The surface that this binder covers is built from a short helix, the loop that follows it and several neighboring strands, with nonpolar and aromatic side chains lying among a few charged ones. It belongs to a Thoeris anti-defense 2-like domain-containing protein.

The target sequence: MNFGKALGLLKAGRELTRSGWNGKDMFLYLVKGQKLARGLGYGFGEYSGEPYCTDFIVIRTSDNKIVPWVPSQSDLLATDWELFA

The starting minibinder, 71 residues long: SDYEEEFDRLKEEAVEAVGDPERFRRLYEELLEYARSKKEEMRRSGRLTQEFLQAAYIAMDVAEREFARAQ

Here is the predicted structure of the unmutated complex.
Amino acid sequence: MNFGKALGLLKAGRELTRSGWNGKDMFLYLVKGQKLARGLGYGFGEYSGEPYCTDFIVIRTSDNKIVPWVPSQSDLLATDWELFA
Amino acid sequence: SDYEEEFDRLKEEAVEAVGDPERFRRLYEELLEYARSKKEEMRRSGRLTQEFLQAAYIAMDVAEREFARAQ
Repeated sequence: MNFGKALGLLKAGRELTRSGWNGKDMFLYLVKGQKLARGLGYGFGEYSGEPYCTDFIVIRTSDNKIVPWVPSQSDLLATDWELFA
Repeated sequence: SDYEEEFDRLKEEAVEAVGDPERFRRLYEELLEYARSKKEEMRRSGRLTQEFLQAAYIAMDVAEREFARAQ
């Protein structure tokens, strides 16, 4: 599928990968900022200028790390997106 | 950064305990307490960023997902 369809599935809570990725068990998912903010016991607006944490996409890398995902141009233009697992 | 390493350590400790719910909850609370304390430190020094909040949220999310999977 193209990235537009993959993004829709990410927003729906699905895990996405590319068939062309060489790393084992690499996938993306959406982290919900609002839900996790409640877990910290701090809300946005505790003080003036407090950073707002939006939803963001993470990648599980082939070395088993989860980090914020920064898409490449080739990722955005790719058509080999598919559901992980 | 020093908080990325500490979040990784605290997350790994909680994940190692997912088979023992009482121990997991204690270690997860330690992760939360660190996140709250470090947030306040960075806020006071003007260093609080979205990158810090993302690192905290990733550690919390991974620990919770691994705990759920172990049940």

The binder lays its third helix across this surface, with its second helix alongside. Every structure and outcome here is computed, and none is measured. Each variant is made from the best design so far, called the reference, and compared with it.

Would the T49→I variant be preferred over the starting design? No, the start is predicted to bind far better. The binder's T49 sits in the loop before the third helix and has no lasting contact with the target, yet with isoleucine there the binder cannot be placed reliably. The contacts do not explain this, though a threonine in such a spot may help start the helix.

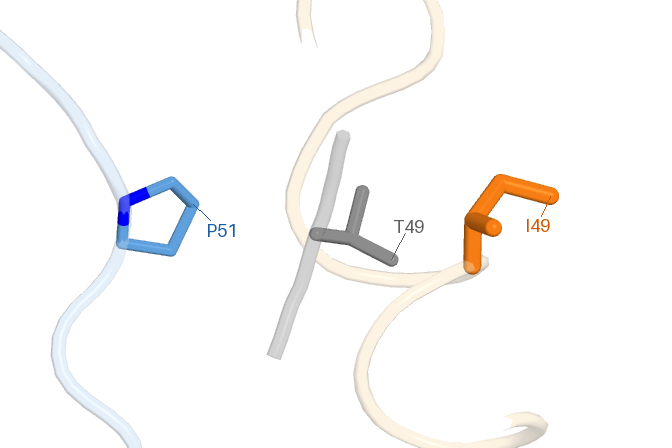
T49→I is overlaid on the earlier design's pose near target P51, with the old side chain gray, the new one orange and target residues blue. Only one of the repeated predictions is pictured each time, with dashes for its possible hydrogen bonds; some don't hold up in repeat predictions, and the text doesn't count them.

Does Y57→L improve or worsen predicted binding? It improves it. In the binder's third helix, tyrosine rests against target G33, L36, C53 and F56. Leucine gives up C53 and adds V31 and K35, while the binder's D61 and E64 both gain salt bridges to target K35. The smaller nonpolar side chain may let the helix settle more snugly, outweighing lost contacts with target Y47 and P68. This variant becomes the reference.

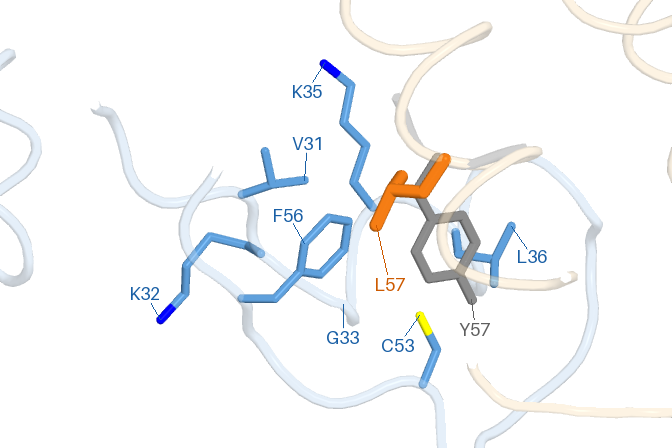
Y57→L is shown among target V31, G33, K35, L36, C53 and F56.

Is A55→S a gain-of-affinity edit? No, predicted affinity is about the same, and alanine stays. Neither side chain engages the target from this third-helix position, and a new hydrogen bond from binder K39 to target Y47 brings no evident benefit.

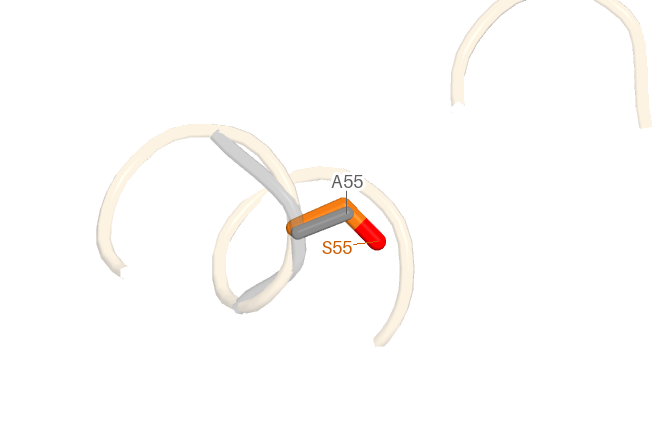
A55→S is shown with no target residue close enough to draw.

Does E64→L improve binding? No, it is modelled as roughly neutral and is not kept. The third helix loses a salt bridge to target K35, and leucine finds no steady partner. That bridge may be dispensable, or new contacts from the binder's K39 and L53 to target F44 may offset its loss.

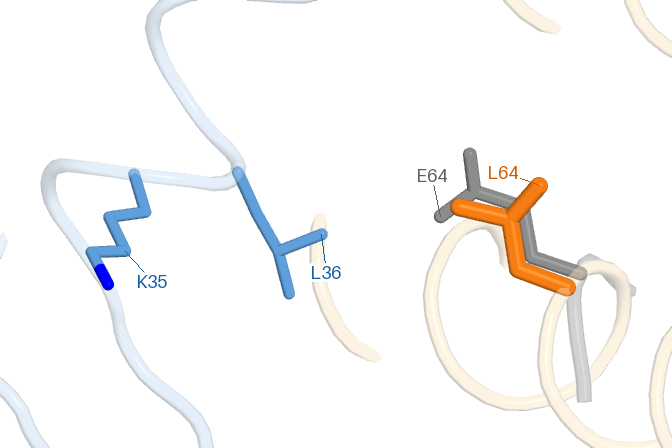
E64→L is shown beside target K35 and L36.

Is R65→W predicted to be an improvement on the reference? No, it is a step backward. Arginine, late in the third helix, pairs with target E15 and lies against Y29. Tryptophan trades both for contact with target R60, suggesting that the site prefers a flexible positive side chain to a large ring.

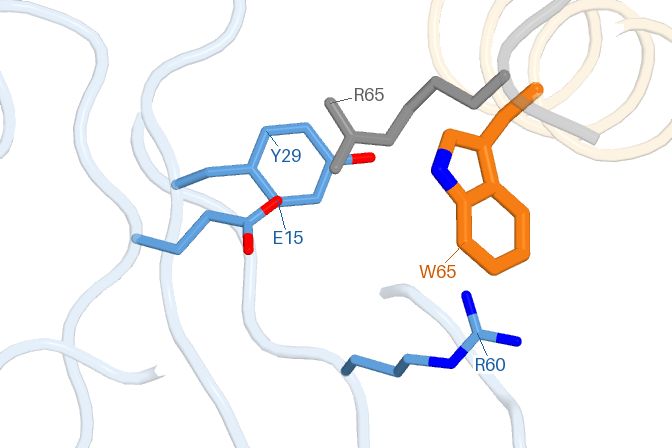
R65→W is shown with target E15, Y29 and R60.

Would I58→K be preferred for engaging the target? No, the reference is expected to bind far better. From the middle of the third helix, isoleucine nestles among target F56, V58, I66, V67 and P68. The lysine variant has no trustworthy placement, plausibly because burying a charge in this nonpolar patch costs too much.

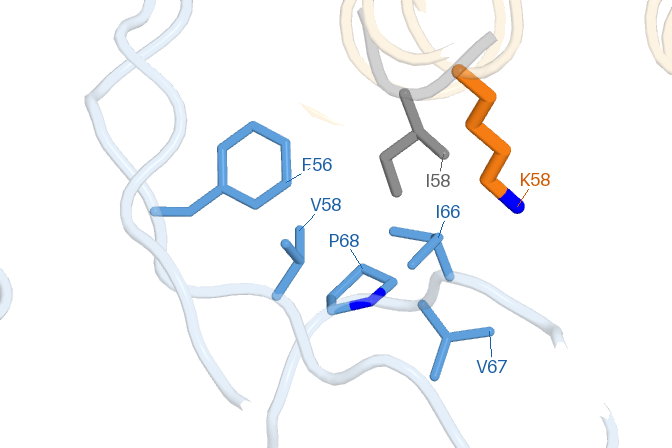
I58→K is overlaid on the earlier pose among target F56, V58, I66, V67 and P68.

Does Q50→S/V62→A help or hurt? It improves computed binding, and both third-helix edits are carried forward. Glutamine's hydrogen bond to the backbone of target Y52 gives way to serine's faint contact with target P51. Valine rests on target I66, whereas alanine only grazes I66 and Y29. Elsewhere, binder L53 and M60 gain target Y42 and L40, respectively, and binder K39 pairs with target E46, although D61 loses its hydrogen bond to target Y29. Smaller side chains may let the helix seat better, but neither edit can be credited alone.

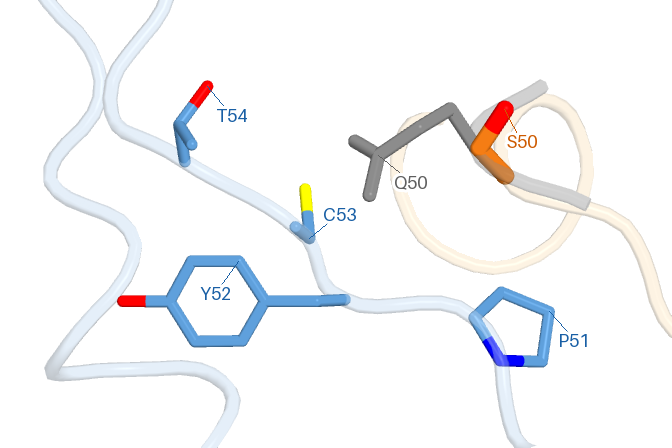
Q50→S is shown beside target P51, Y52, C53 and T54.

Does K11→R bring a gain in affinity? Yes, predicted affinity improves. Lysine in the first helix has no steady hold on the target, while arginine hydrogen-bonds to the backbone of target N64 and leans on I66. Its longer reach and flat, hydrogen-donating tip seem to give this helix another anchor. The binder's L32 and M60 also gain contact with target G39, while the bridge to target E46 disappears. R11 joins the reference.

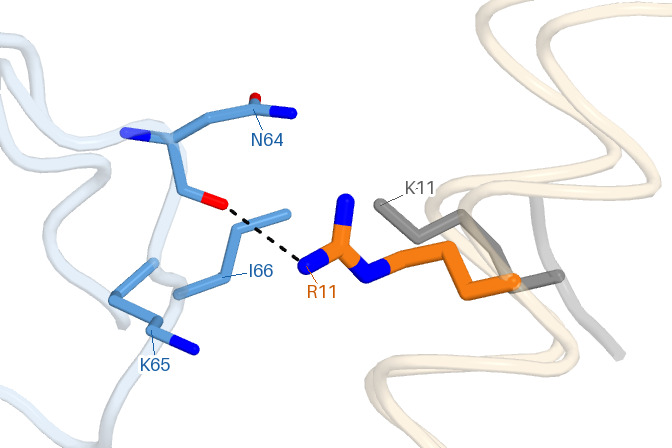
K11→R is shown with target N64, K65 and I66.

Does D8→E/D61→S improve binding? No, predicted binding is worse. In the first helix, either acid at position 8 pairs with target K65. In the third, D61 touches target V31 and forms a salt bridge with K35, but serine keeps only V31. The lost bridge is the likelier cause, though this pair alone cannot establish that.

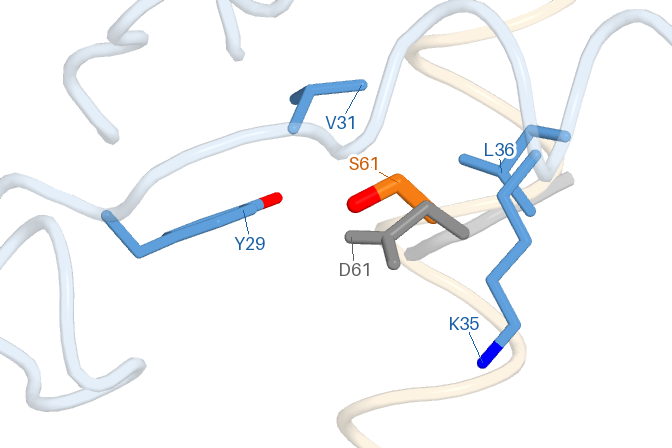
D61→S, from the paired edit, is shown with target Y29, V31, K35 and L36.

Is D61→S by itself predicted to improve on the reference? No, it too is a step backward. Serine again retains target V31 and loses K35, and the binder's E66 also loses its bridge to target R60. This edit is thus enough to do harm, which supports keeping a negative charge opposite the target's lysine.

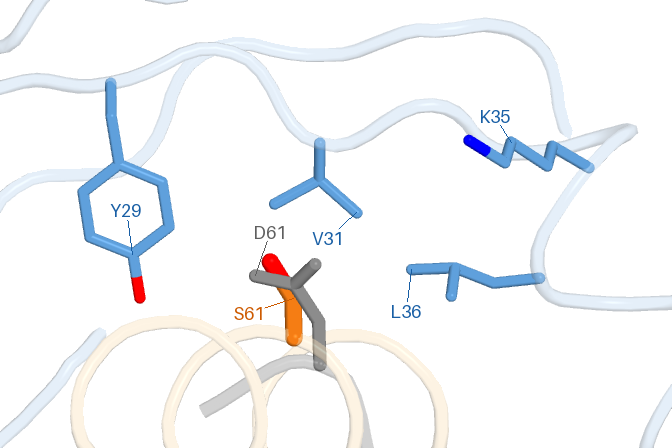
D61→S alone is shown with target Y29, V31, K35 and L36.

Would L48→F be preferred over the reference? No, neither is predicted to bind better, so leucine stays. Both side chains reach target P51 from the binder's loop. The ring also meets target Y42, but an added contact need not bring an advantage.

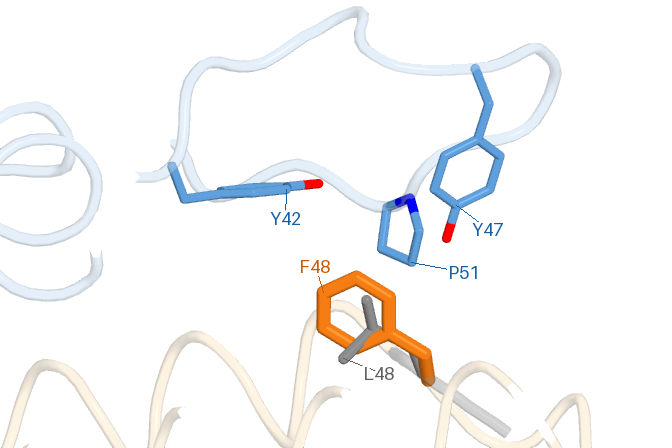
L48→F is shown near target Y42, Y47 and P51.

Does L53→I improve or worsen modelled binding? It worsens it. Early in the third helix, leucine fits among target L36, Y42, P51, Y52 and C53, whereas isoleucine meets only F44 and C53. The hydrogen bond that binder S50 makes to target Y52 in the current reference also goes. The two side chains are equal in size, so branching closer to the backbone probably spoils the fit.

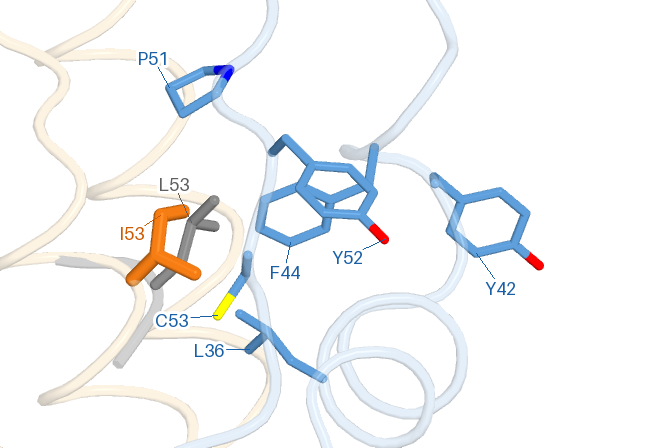
L53→I is shown among target L36, Y42, F44, P51, Y52 and C53.

Is R36→L/Q54→M a gain-of-affinity pair? No, it reduces predicted affinity. In the second helix, leucine preserves arginine's contact with target L40 but cannot replace its hydrogen bond to the backbone of G39. In the third, methionine keeps glutamine's contact with target F56 and adds P68, while neighboring L53 loses target C53. Either edit, or both, could be responsible.

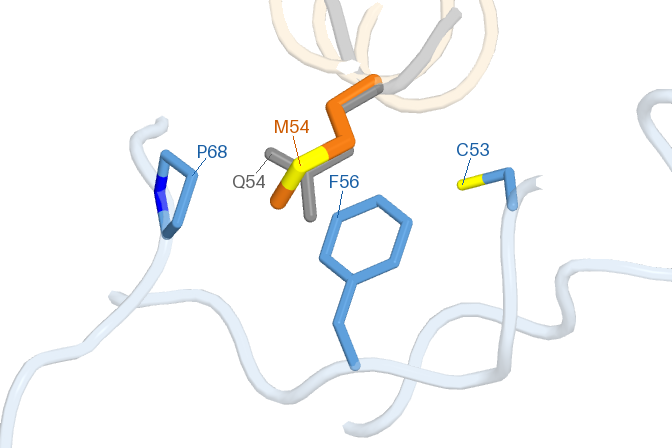
Q54→M is shown with target C53, F56 and P68.

Does E16→R/D61→S improve binding? No, it makes predicted binding far worse. Serine once more forfeits the bridge to target K35. The drop exceeds that of D61→S alone, which implicates the first-helix edit too, although neither glutamate nor arginine there touches the target steadily. The contacts leave the extra cost unexplained.

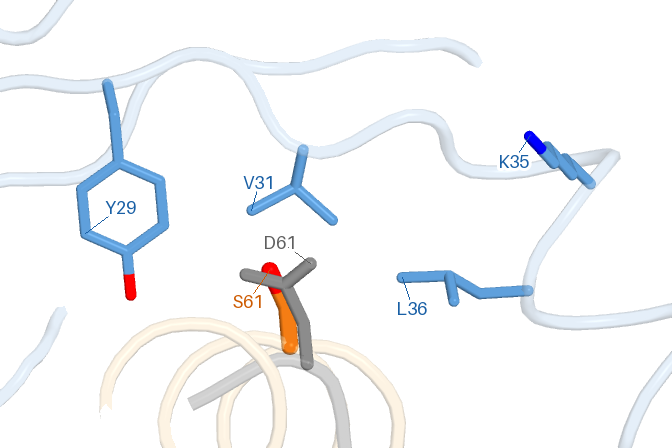
D61→S, made here with E16→R, is shown near target Y29, V31, K35 and L36.

Is G19→R predicted to be an improvement? No, the two designs are roughly equal, and glycine stays. This binder loop position has no lasting target contact with either residue, so the new charge seems to have little to act on.

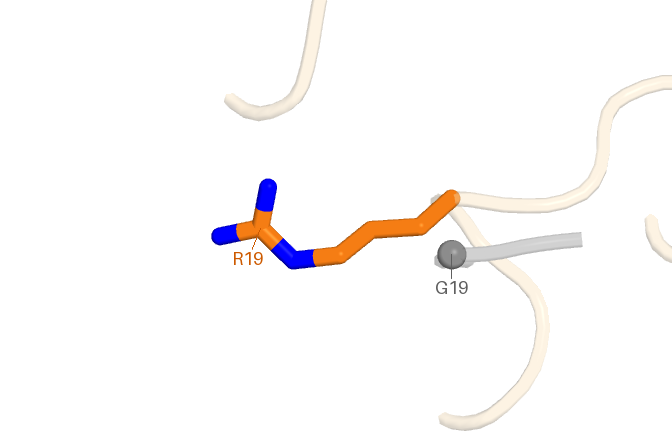
G19→R is shown with no target residue near enough to include.

Would E12→G/K39→L be preferred over the reference? No, they are expected to bind about equally, and neither edit is kept. The first helix loses only a glancing contact with target N64. In the second, leucine lies against target Y42 as lysine does, suggesting that this contact needs no charge. The binder's R43 and L48 also reach that tyrosine, and R43 pairs with target E50, without a net gain.

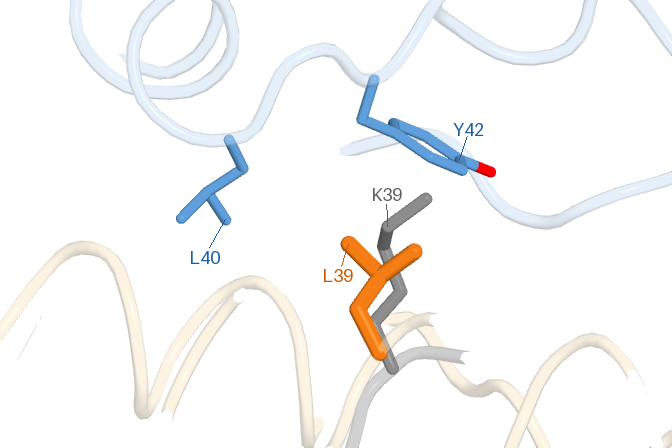
K39→L is shown beside target L40 and Y42.

Does L48→I/L57→F strengthen or weaken predicted binding? It weakens it. Isoleucine keeps the binder loop's contact with target P51. At binder position 57, phenylalanine retains target G33 but exchanges V31, K35 and L36 for A37, C53 and F56. That partly resembles the starting tyrosine and hints that rings fit less well here, though the loop edit may share the blame.

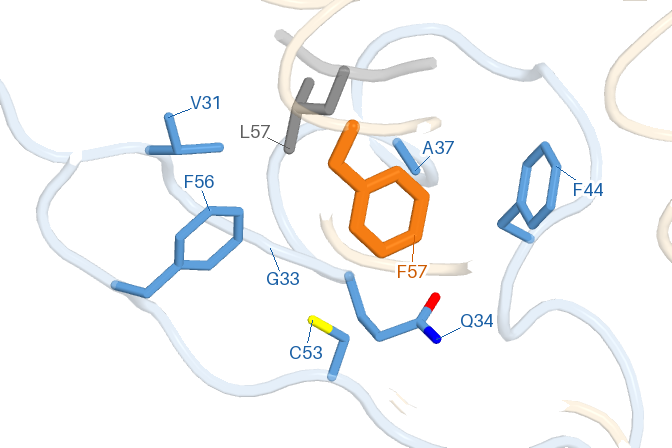
L57→F is shown among target V31, G33, A37, C53 and F56.

Is L57→K a gain-of-affinity edit? No, predicted affinity falls sharply. Leucine sits against target V31, G33, K35 and L36, while the lysine variant yields no dependable binding arrangement. A positive charge is probably unwelcome among nonpolar groups and beside the target's own K35.

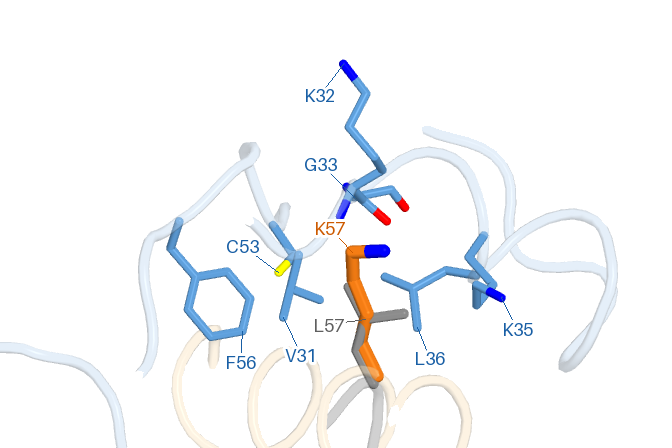
L57→K is overlaid on the earlier pose near target V31, G33, K35, L36 and F56.

The best design overall carries K11→R/Q50→S/Y57→L/V62→A. It is predicted to bind far better than the start, with a confidently modelled interface.

Its sequence: SDYEEEFDRLREEAVEAVGDPERFRRLYEELLEYARSKKEEMRRSGRLTSEFLQAALIAMDAAEREFARAQ

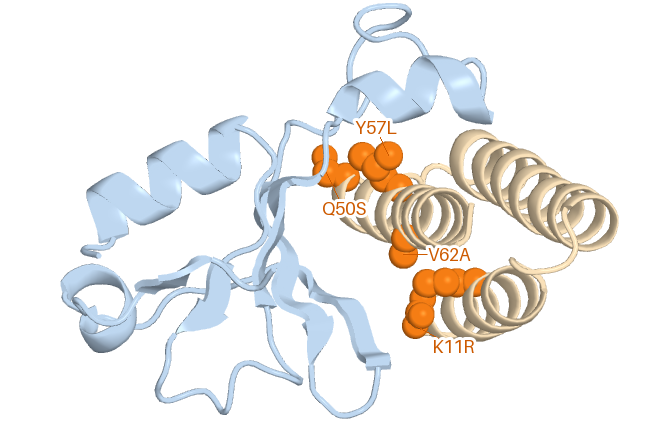
The whole final complex is shown with the target pale blue, the binder pale orange and the side chains that differ from the start as orange spheres.

What, then, does this target want from a binder? The predictions favor a nonpolar center on the third helix: leucine at 53 against the target's helix and loop, leucine at 57 beside target V31 and L36, and isoleucine at 58 on the patch around target F56 and I66. Around that center they favor matched polar partners, with binder D61 facing target K35, R65 facing target E15, and R11 reaching the backbone of target N64. Small residues at binder positions 50 and 62 are favored as a pair, while positions 19, 48, 55 and 64 each tolerate the single edit tried.

The predictions argue most strongly against lysine at binder position 57 or 58, isoleucine in place of T49, and E16→R combined with D61→S. They also disfavor isoleucine at 53, tyrosine and perhaps other rings at 57, serine at 61, tryptophan at 65, and the R36→L/Q54→M pair.